A site built largely from loops poses a mixed chemical problem: a binder must cover exposed nonpolar side chains while accommodating the polar groups between them, which would otherwise bond to water. The site considered here lay on a PEP-CTERM protein-sorting domain-containing protein from Burkholderiales, and its partner was a 68-residue minibinder. All structures were predicted, and every binding outcome was computed from them rather than measured.

Target sequence: MNRFLGAVALAAAMCSGGAAHAGLITFDNPGVIDIDNNTGIATYGEAGFVISGPATSFLPLDGAMVGGFDTTPFMLSLLGGGGFGLQSLDVAAYDLGFGPGTLALVGLLGGTQVASLSVDLANPGSVVFDSSWANLTSVSFSASGGFALDNISSVPEPGSFALAGAGLLLIGVARRRRR

Starting binder sequence: SDEIREKIKRLFKFYLFLKDAKAKLPEGSPQAEYLQKIINVVEKDLNELKKEVGEEEFEKIVEEVKSQ

Computed backbone of the complex, before any changes:
Amino acid sequence: MNRFLGAVALAAAMCSGGAAHAGLITFDNPGVIDIDNNTGIATYGEAGFVISGPATSFLPLDGAMVGGFDTTPFMLSLLGGGGFGLQSLDVAAYDLGFGPGTLALVGLLGGTQVASLSVDLANPGSVVFDSSWANLTSVSFSASGGFALDNISSVPEPGSFALAGAGLLLIGVARRRRR
Amino acid sequence: SDEIREKIKRLFKFYLFLKDAKAKLPEGSPQAEYLQKIINVVEKDLNELKKEVGEEEFEKIVEEVKSQ
């Protein structure tokens, strides 16, 4: 009973958020971090998003997320899944002694690459994403040089929250009735 | 291999970065405790790499990083 009511409430909230606010990840109080000691995988949550990957690939600090020490990718996605778009983010660079390097971003929709770009860390700055980044389920980041990320601005995919919420609501009602 | 040597160099630089960052924080703060958890992961990973390349090679790599 409680899980059914919780699922309905979550679905209703997702439908209500269909005219959704822009998400902004600022790292201005990075208190929601979990590290699995067996795997070394970290997760960080902010503004309804999750950043996940090796704890050595990304490090949320107060005011920014830094990385470049481990080239293994890390991922950005919505908490609970679903679609979103990237709008902009800010990139700074640090000299780690490996040369300037790049920060590569890959936009994924259901595991399929739909967008990519590389930031030359010799010439960092703000990135503004075009429409190829408007409908993603995740973003993969990987770096060959030292970087800091801040002000990751994203928007919910138009209409996808309403469709996902309606689908979850219908599934929850159908399961209840068949019991 | 050259890939493993670079991994050790990067990870040891991260270790030094973490130690320095933690030292600037109030002892016992939530942020310092978080950094210590990552330091523990890095130490574990460095020890596994040390077993893979051998102690002599590992120390040569680490000394190269320290001299930069």
């Amino acid at each position: 009973m409680n899980r059914f009511l919780g699922a309905v409430a979550l679905a209703a909230a997702m439908c209500s958020g269909g005219a959704a606010h822009a998400g902004l990840i600022t790292f201005d109080n990075p208190g929601v971090i979990d590290i699995d000691n067996n795997t070394g995988i970290a997760t960080y949550g902010e503004a309804g998003f999750v950043i996940s990957g090796p704890a050595t690939s990304f490090l949320p600090l107060d005011g920014a997320m830094v990385g470049g020490f481990d080239t293994t990718p890390f991922m950005l996605s919505l908490l609970g899944g679903g679609g979103f778009g990237l709008q902009s983010l800010d990139v700074a660079a640090y000299d780690l002694g490996f040369g300037p390097g790049t920060l590569a971003l890959v936009g994924l929709l259901g595991g399929t690459q739909v967008a990519s770009l590389s930031v030359d860390l010799a010439n960092p700055g703000s990135v503004v994403f075009d429409s190829s980044w408007a409908n993603l389920t995740s973003v993969s980041f990987s770096a060959s040089g030292g970087f800091a990320l801040d002000n990751i601005s994203s928007v919910p995919e138009p209409g996808s929250f309403a469709l996902a919420g309606a689908g979850l609501l219908l599934i929850g009602v159908a399961r209840r009735r068949r019991r | 291999s050259d890939e493993i040597r670079e991994k050790i160099k990067r990870l040891f630089k991260f270790y030094l970065f973490l130690k320095d960052a933690k030292a600037k924080l109030p002892e016992g703060s939530p942020q310092a405790e978080y950094l210590q958890k990552i330091i523990n992961v890095v130490e574990k990973d460095l020890n596994e790499l040390k077993k893979e390349v051998g102690e002599e090679e590992f120390e040569k790599i680490v000394e190269e990083v320290k001299s930069q």

Residues below belong to the binder unless assigned to the target. Initially, helix 1 laid F14 and F17 against target L59 and F69, while R10 and K13 hydrogen-bonded to loop backbone. Helix 2 covered target I33, I35, G40 and L59.

With K7R, the first step, predicted affinity for the target rose. K7 had lacked a steady partner, whereas R7 formed a salt bridge with target D70, probably helped by the reach and broad charged end of arginine. The substitution was carried forward.

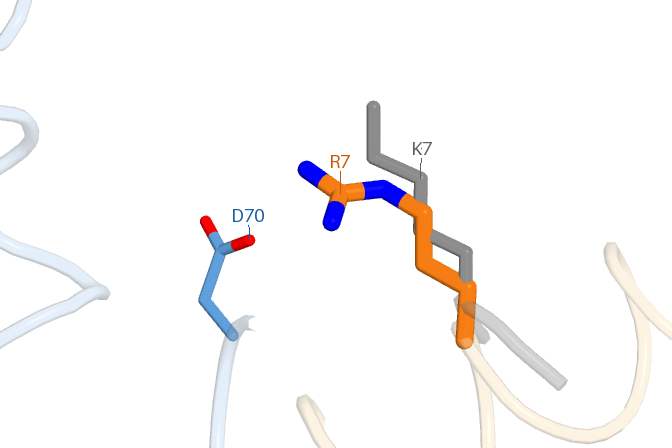
K7R beside target D70, with the old side chain gray, the new one orange and target residues blue. Here and below, any dashes link polar atoms that lie close in one sampled model; a bond that most other predictions lack is treated as absent in the text.

What F14Y/V42T did was boost predicted binding greatly. Y14 kept the ring contacts with target T56 and F69, gave up target L59, and added a hydrogen bond to the backbone of target A55. Position 42 only grazed target T56 before and after. The tyrosine hydroxyl was thus a plausible contributor, although this step did not isolate it. Both substitutions were retained.

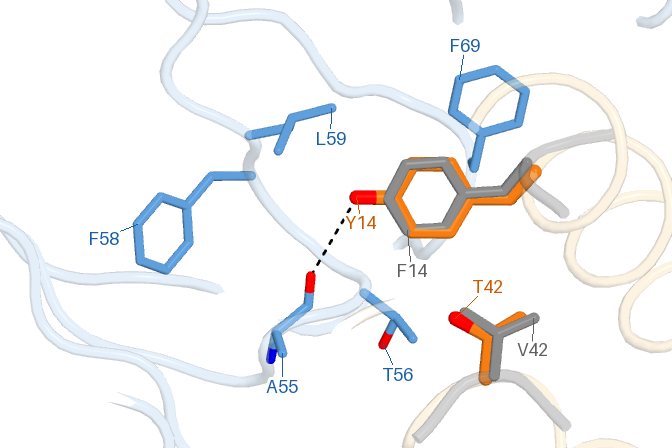
F14Y/V42T with target A55, T56, L59 and F69.

In the R10Y variant, modelled recognition of the target was far poorer. R10 had hydrogen-bonded to the backbone of target G68 and S144 while lying against target F69 and F98. Tyrosine kept only the contact with target F98, suggesting that a ring could not replace arginine's polar end. R10 stayed.

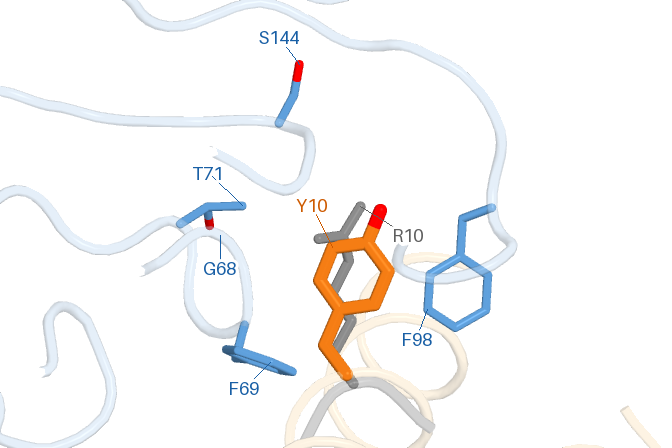
R10Y with target G68, F69, F98 and S144.

V41L made the binder bind worse in the prediction. Both valine and leucine rested on target G40, so the contacts did not explain the decline. Valine was kept.

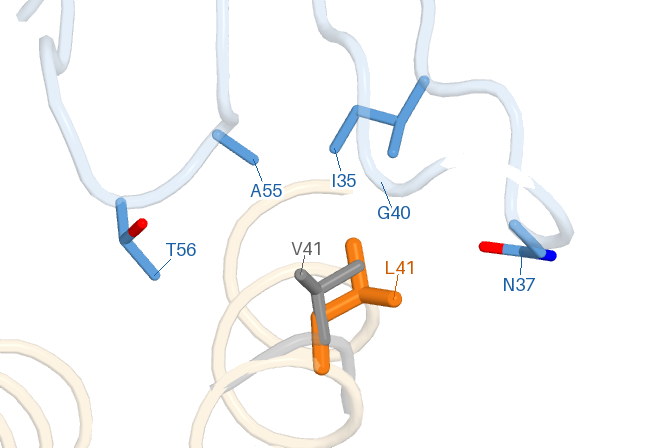
V41L near target I35, G40 and A55.

When K9R was made, the binder was expected to bind about equally well. Either side chain merely brushed target F98, consistent with a peripheral position. Although L11 gained contact with target D70, the best design so far remained unchanged.

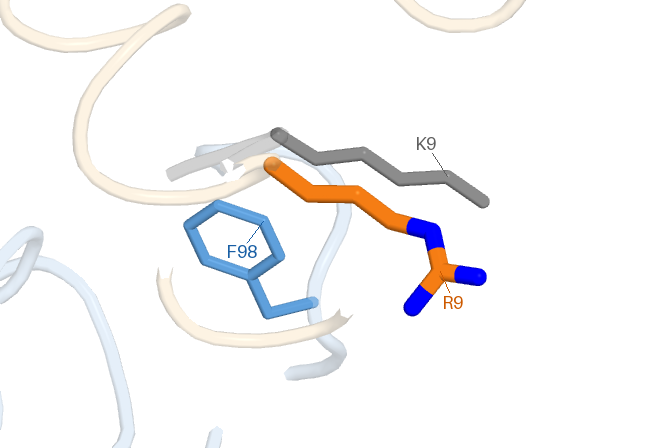
K9R beside target F98.

With K37W/I38M, computed affinity fell sharply. Both positions kept their partners, and M38 also reached target L59. Elsewhere, however, Y14 and Y34 lost their hydrogen bonds to the backbone of target A55 and P60, respectively, and V41 left target G40. Added bulk near target I35 may have shifted the binder, and the pair was discarded.

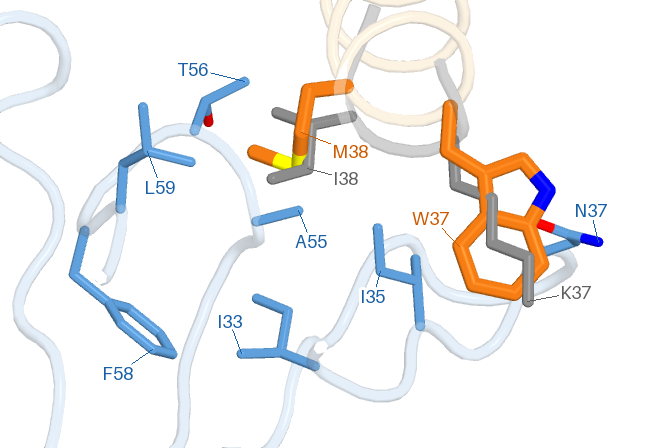
K37W/I38M with target I35, A55 and L59.

The effect of K13R/Y14F was to reduce predicted binding. R13 reproduced lysine's contacts with target F69, F98 and the L96 backbone, while F14 lost the hydrogen bond to target A55. This again pointed to the hydroxyl, though an effect of K13R could not be excluded. Neither substitution was kept.

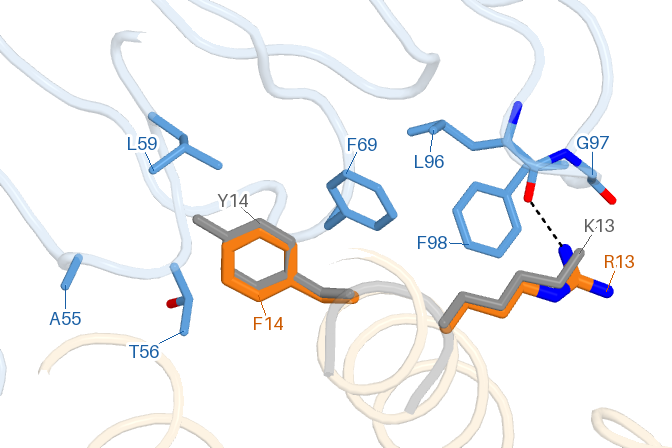
K13R/Y14F with target A55, F69, L96 and F98.

In the A21L/Y34D variant, predicted recognition was better. Alanine had made no steady contact, but L21 reached target L61. D34 surrendered tyrosine's packing against target I33 and its hydrogen bond to target P60, and only skimmed the surface. The new nonpolar contact may have outweighed those losses, but the substitutions were not tested separately. This variant became the best design so far.

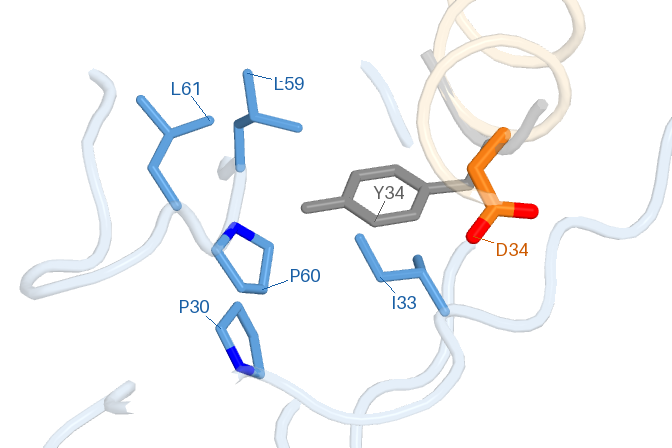
Y34D with target I33, P60 and L61.

Y14V/F17Y made the design a far worse binder by prediction, and it was set aside. Y14 had engaged target A55, T56 and F69, and F17 had lain against target V66 and F69. The variant could not be placed reliably on the target, leaving its contacts unknown.

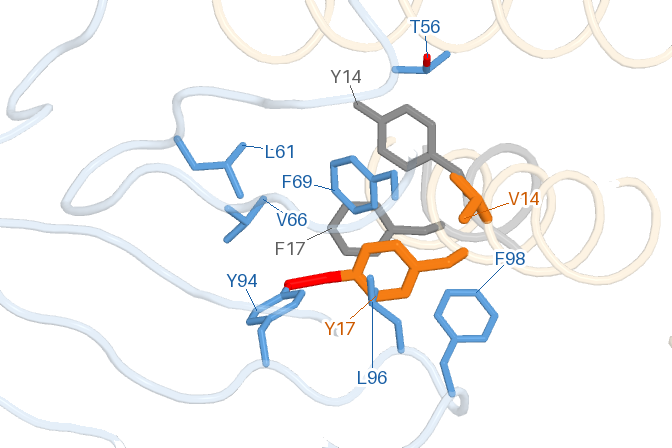
Y14V/F17Y with target T56, V66 and F69.

When F17V was made, the binder was expected to bind far worse. Valine lost the ring's contacts with target V66 and F69 and only grazed target Y94. K13 also lost target F69 and L96, and I38 left target A55. The phenyl ring, which was retained, therefore appeared both to fill a hydrophobic patch and to seat the surrounding interface.

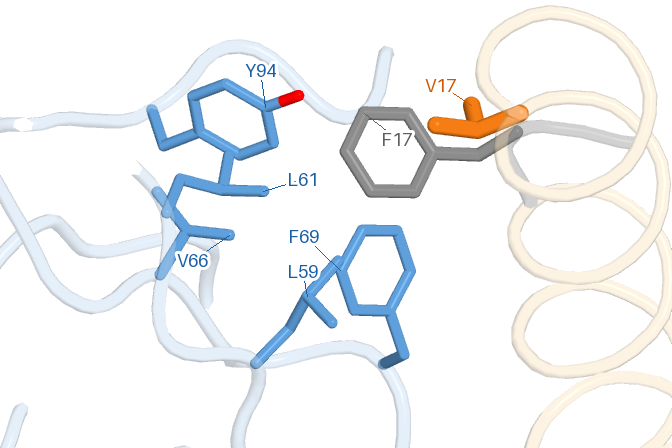
F17V with target V66, F69 and Y94.

With R10Q/F17Y, predicted affinity dropped steeply, and the pair was rejected. No dependable bound arrangement emerged. Glutamine may have been too short for arginine's backbone bonds, and a hydroxyl may have been unwelcome near target V66 and F69, but neither substitution was examined alone.

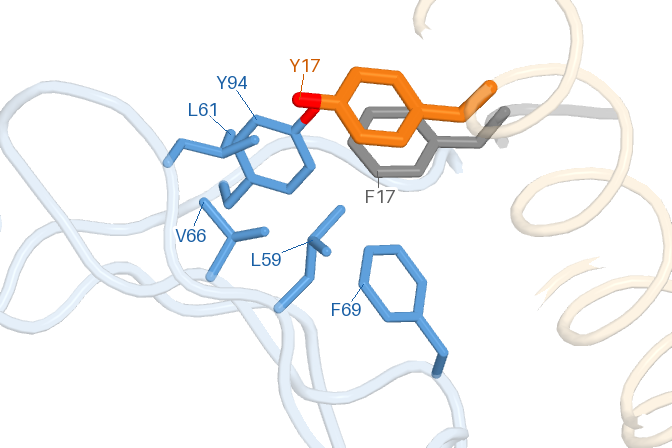
F17Y with target L59, L61, V66 and F69.

What K13E/I38A did was weaken modelled binding. E13 still touched target F69 but lost target F98 and the hydrogen bond to the target L96 backbone, plausibly because a carboxylate cannot donate one. A38 lost isoleucine's packing against target I35 and A55. K44 gained a hydrogen bond to the backbone of target N37, apparently too little to compensate, and the pair was dropped.

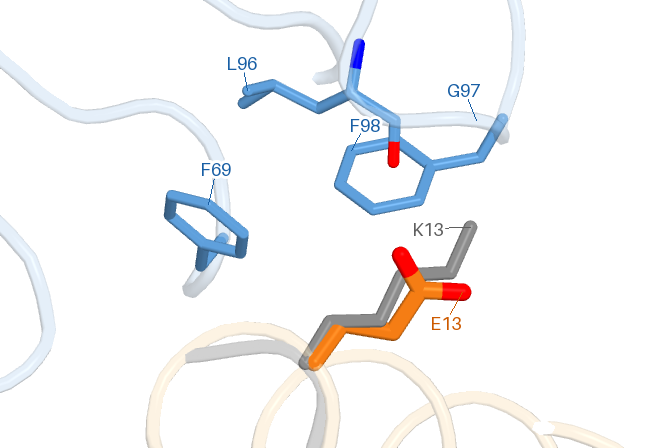
K13E with target F69, L96 and F98.

In the L11M/L21F variant, computed recognition was much poorer. M11 kept target T56 and additionally touched target D70, while F21 stayed on target L61. Meanwhile, the R7 salt bridge disappeared and F17 lost target V66. The larger side chains may have disturbed their neighbours, and both leucines were retained.

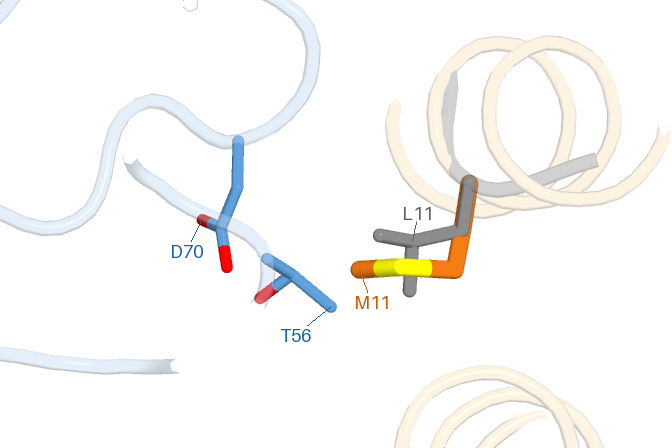
L11M with target T56 and D70.

E6S/L35M left the design binding about as well as before in the prediction. Position 6 lost a glancing contact with target F98, and methionine touched target L59 more lightly than leucine had. Neither contact seemed decisive, and the pair was not adopted.

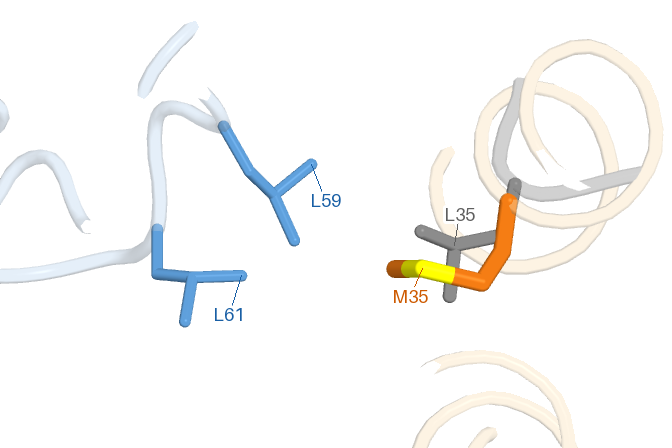
L35M with target L59 and L61.

When R10K/D45V was made, the binder was expected to bind worse. K10 preserved the aromatic contacts and the hydrogen bond to target S144, but not that to target G68, while position 45 lost only a marginal contact with target T56. K13, F17 and L21 also lost packing. Lysine seemed an incomplete replacement for arginine, although D45V may have contributed, and neither was kept.

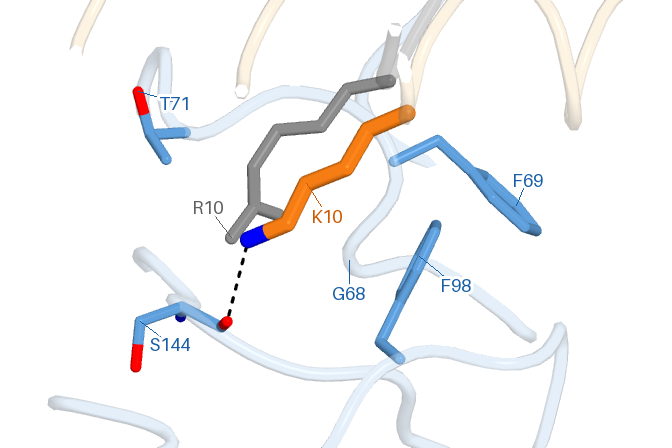
R10K with target G68, F69, F98 and S144.

With R7N/R10D, modelled affinity fell greatly, and the variant was rejected. Its position on the target was too uncertain to assign contacts. The pair removed the arginines that had engaged target D70, G68 and S144, and the new aspartate may also have been repelled by target D70.

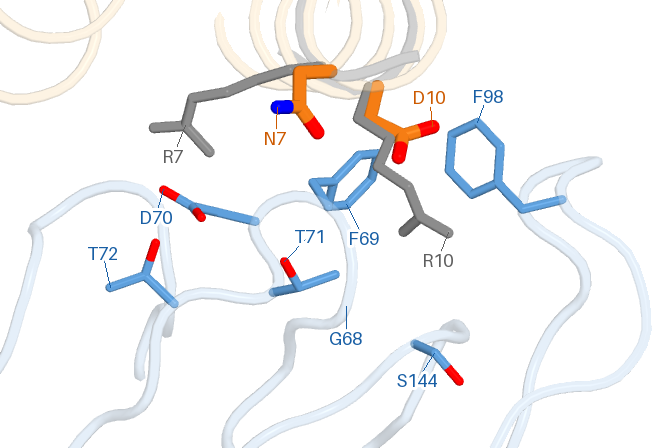
R7N/R10D laid onto the earlier design's pose, with target G68, D70 and S144.

The effect of R7K/R10K was to reduce predicted binding severely. K7 made no steady contact in place of the salt bridge, and K10 again bonded to target S144 but not target G68. Since charge was conserved, the shape and hydrogen-bonding capacity of the guanidinium group probably mattered. Both arginines stayed.

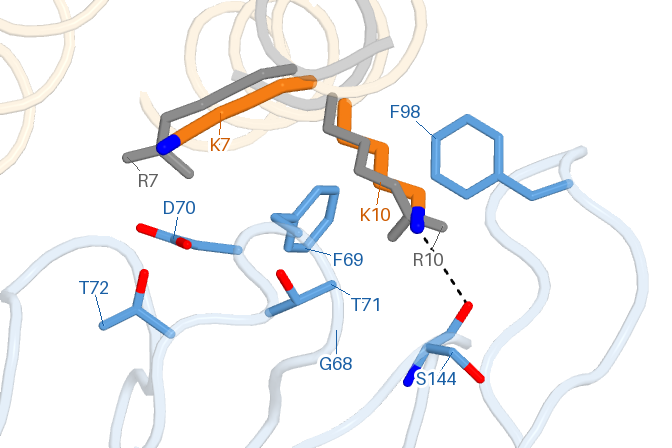
R7K/R10K with target G68, D70 and S144.

The best design overall carried K7R/F14Y/A21L/Y34D/V42T. It was predicted to bind far better than the starting design, and its interface was modelled with confidence.

Final binder sequence: SDEIRERIKRLFKYYLFLKDLKAKLPEGSPQAEDLQKIINVTEKDLNELKKEVGEEEFEKIVEEVKSQ

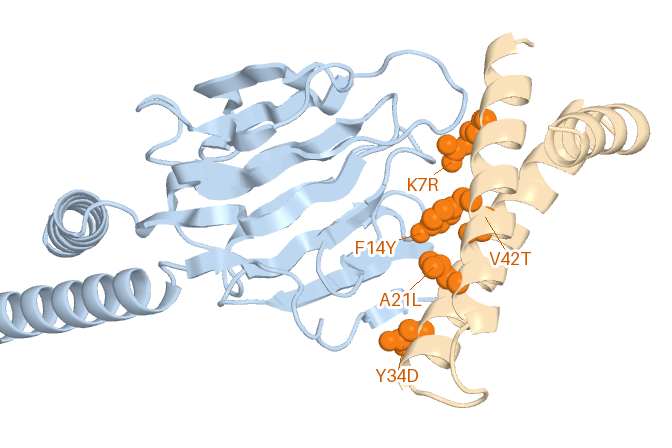
The final complex, with the target pale blue, the binder pale orange and side chains that differ from the start as orange spheres.

The predictions favored an interface carried chiefly by helix 1. Its polar anchors were arginine at 7 for target D70, arginine at 10 for the backbone of target G68 and S144, a long hydrogen-bond donor such as lysine at 13 for target L96, and tyrosine at 14 for target A55. Its nonpolar side called for phenylalanine at 17 against target V66 and F69, with leucines at 11 and 21 on target T56 and L61. On helix 2, isoleucine at 38 and valine at 41 suited the surface around target I35, G40 and A55, whereas positions 6, 9 and 35 of the binder tolerated the changes tried. Although much of the evidence came from paired substitutions, the predictions argued against replacing the arginines, even with lysine, shrinking the aromatic residues at 14 and 17, or adding bulk where side chains already met the target.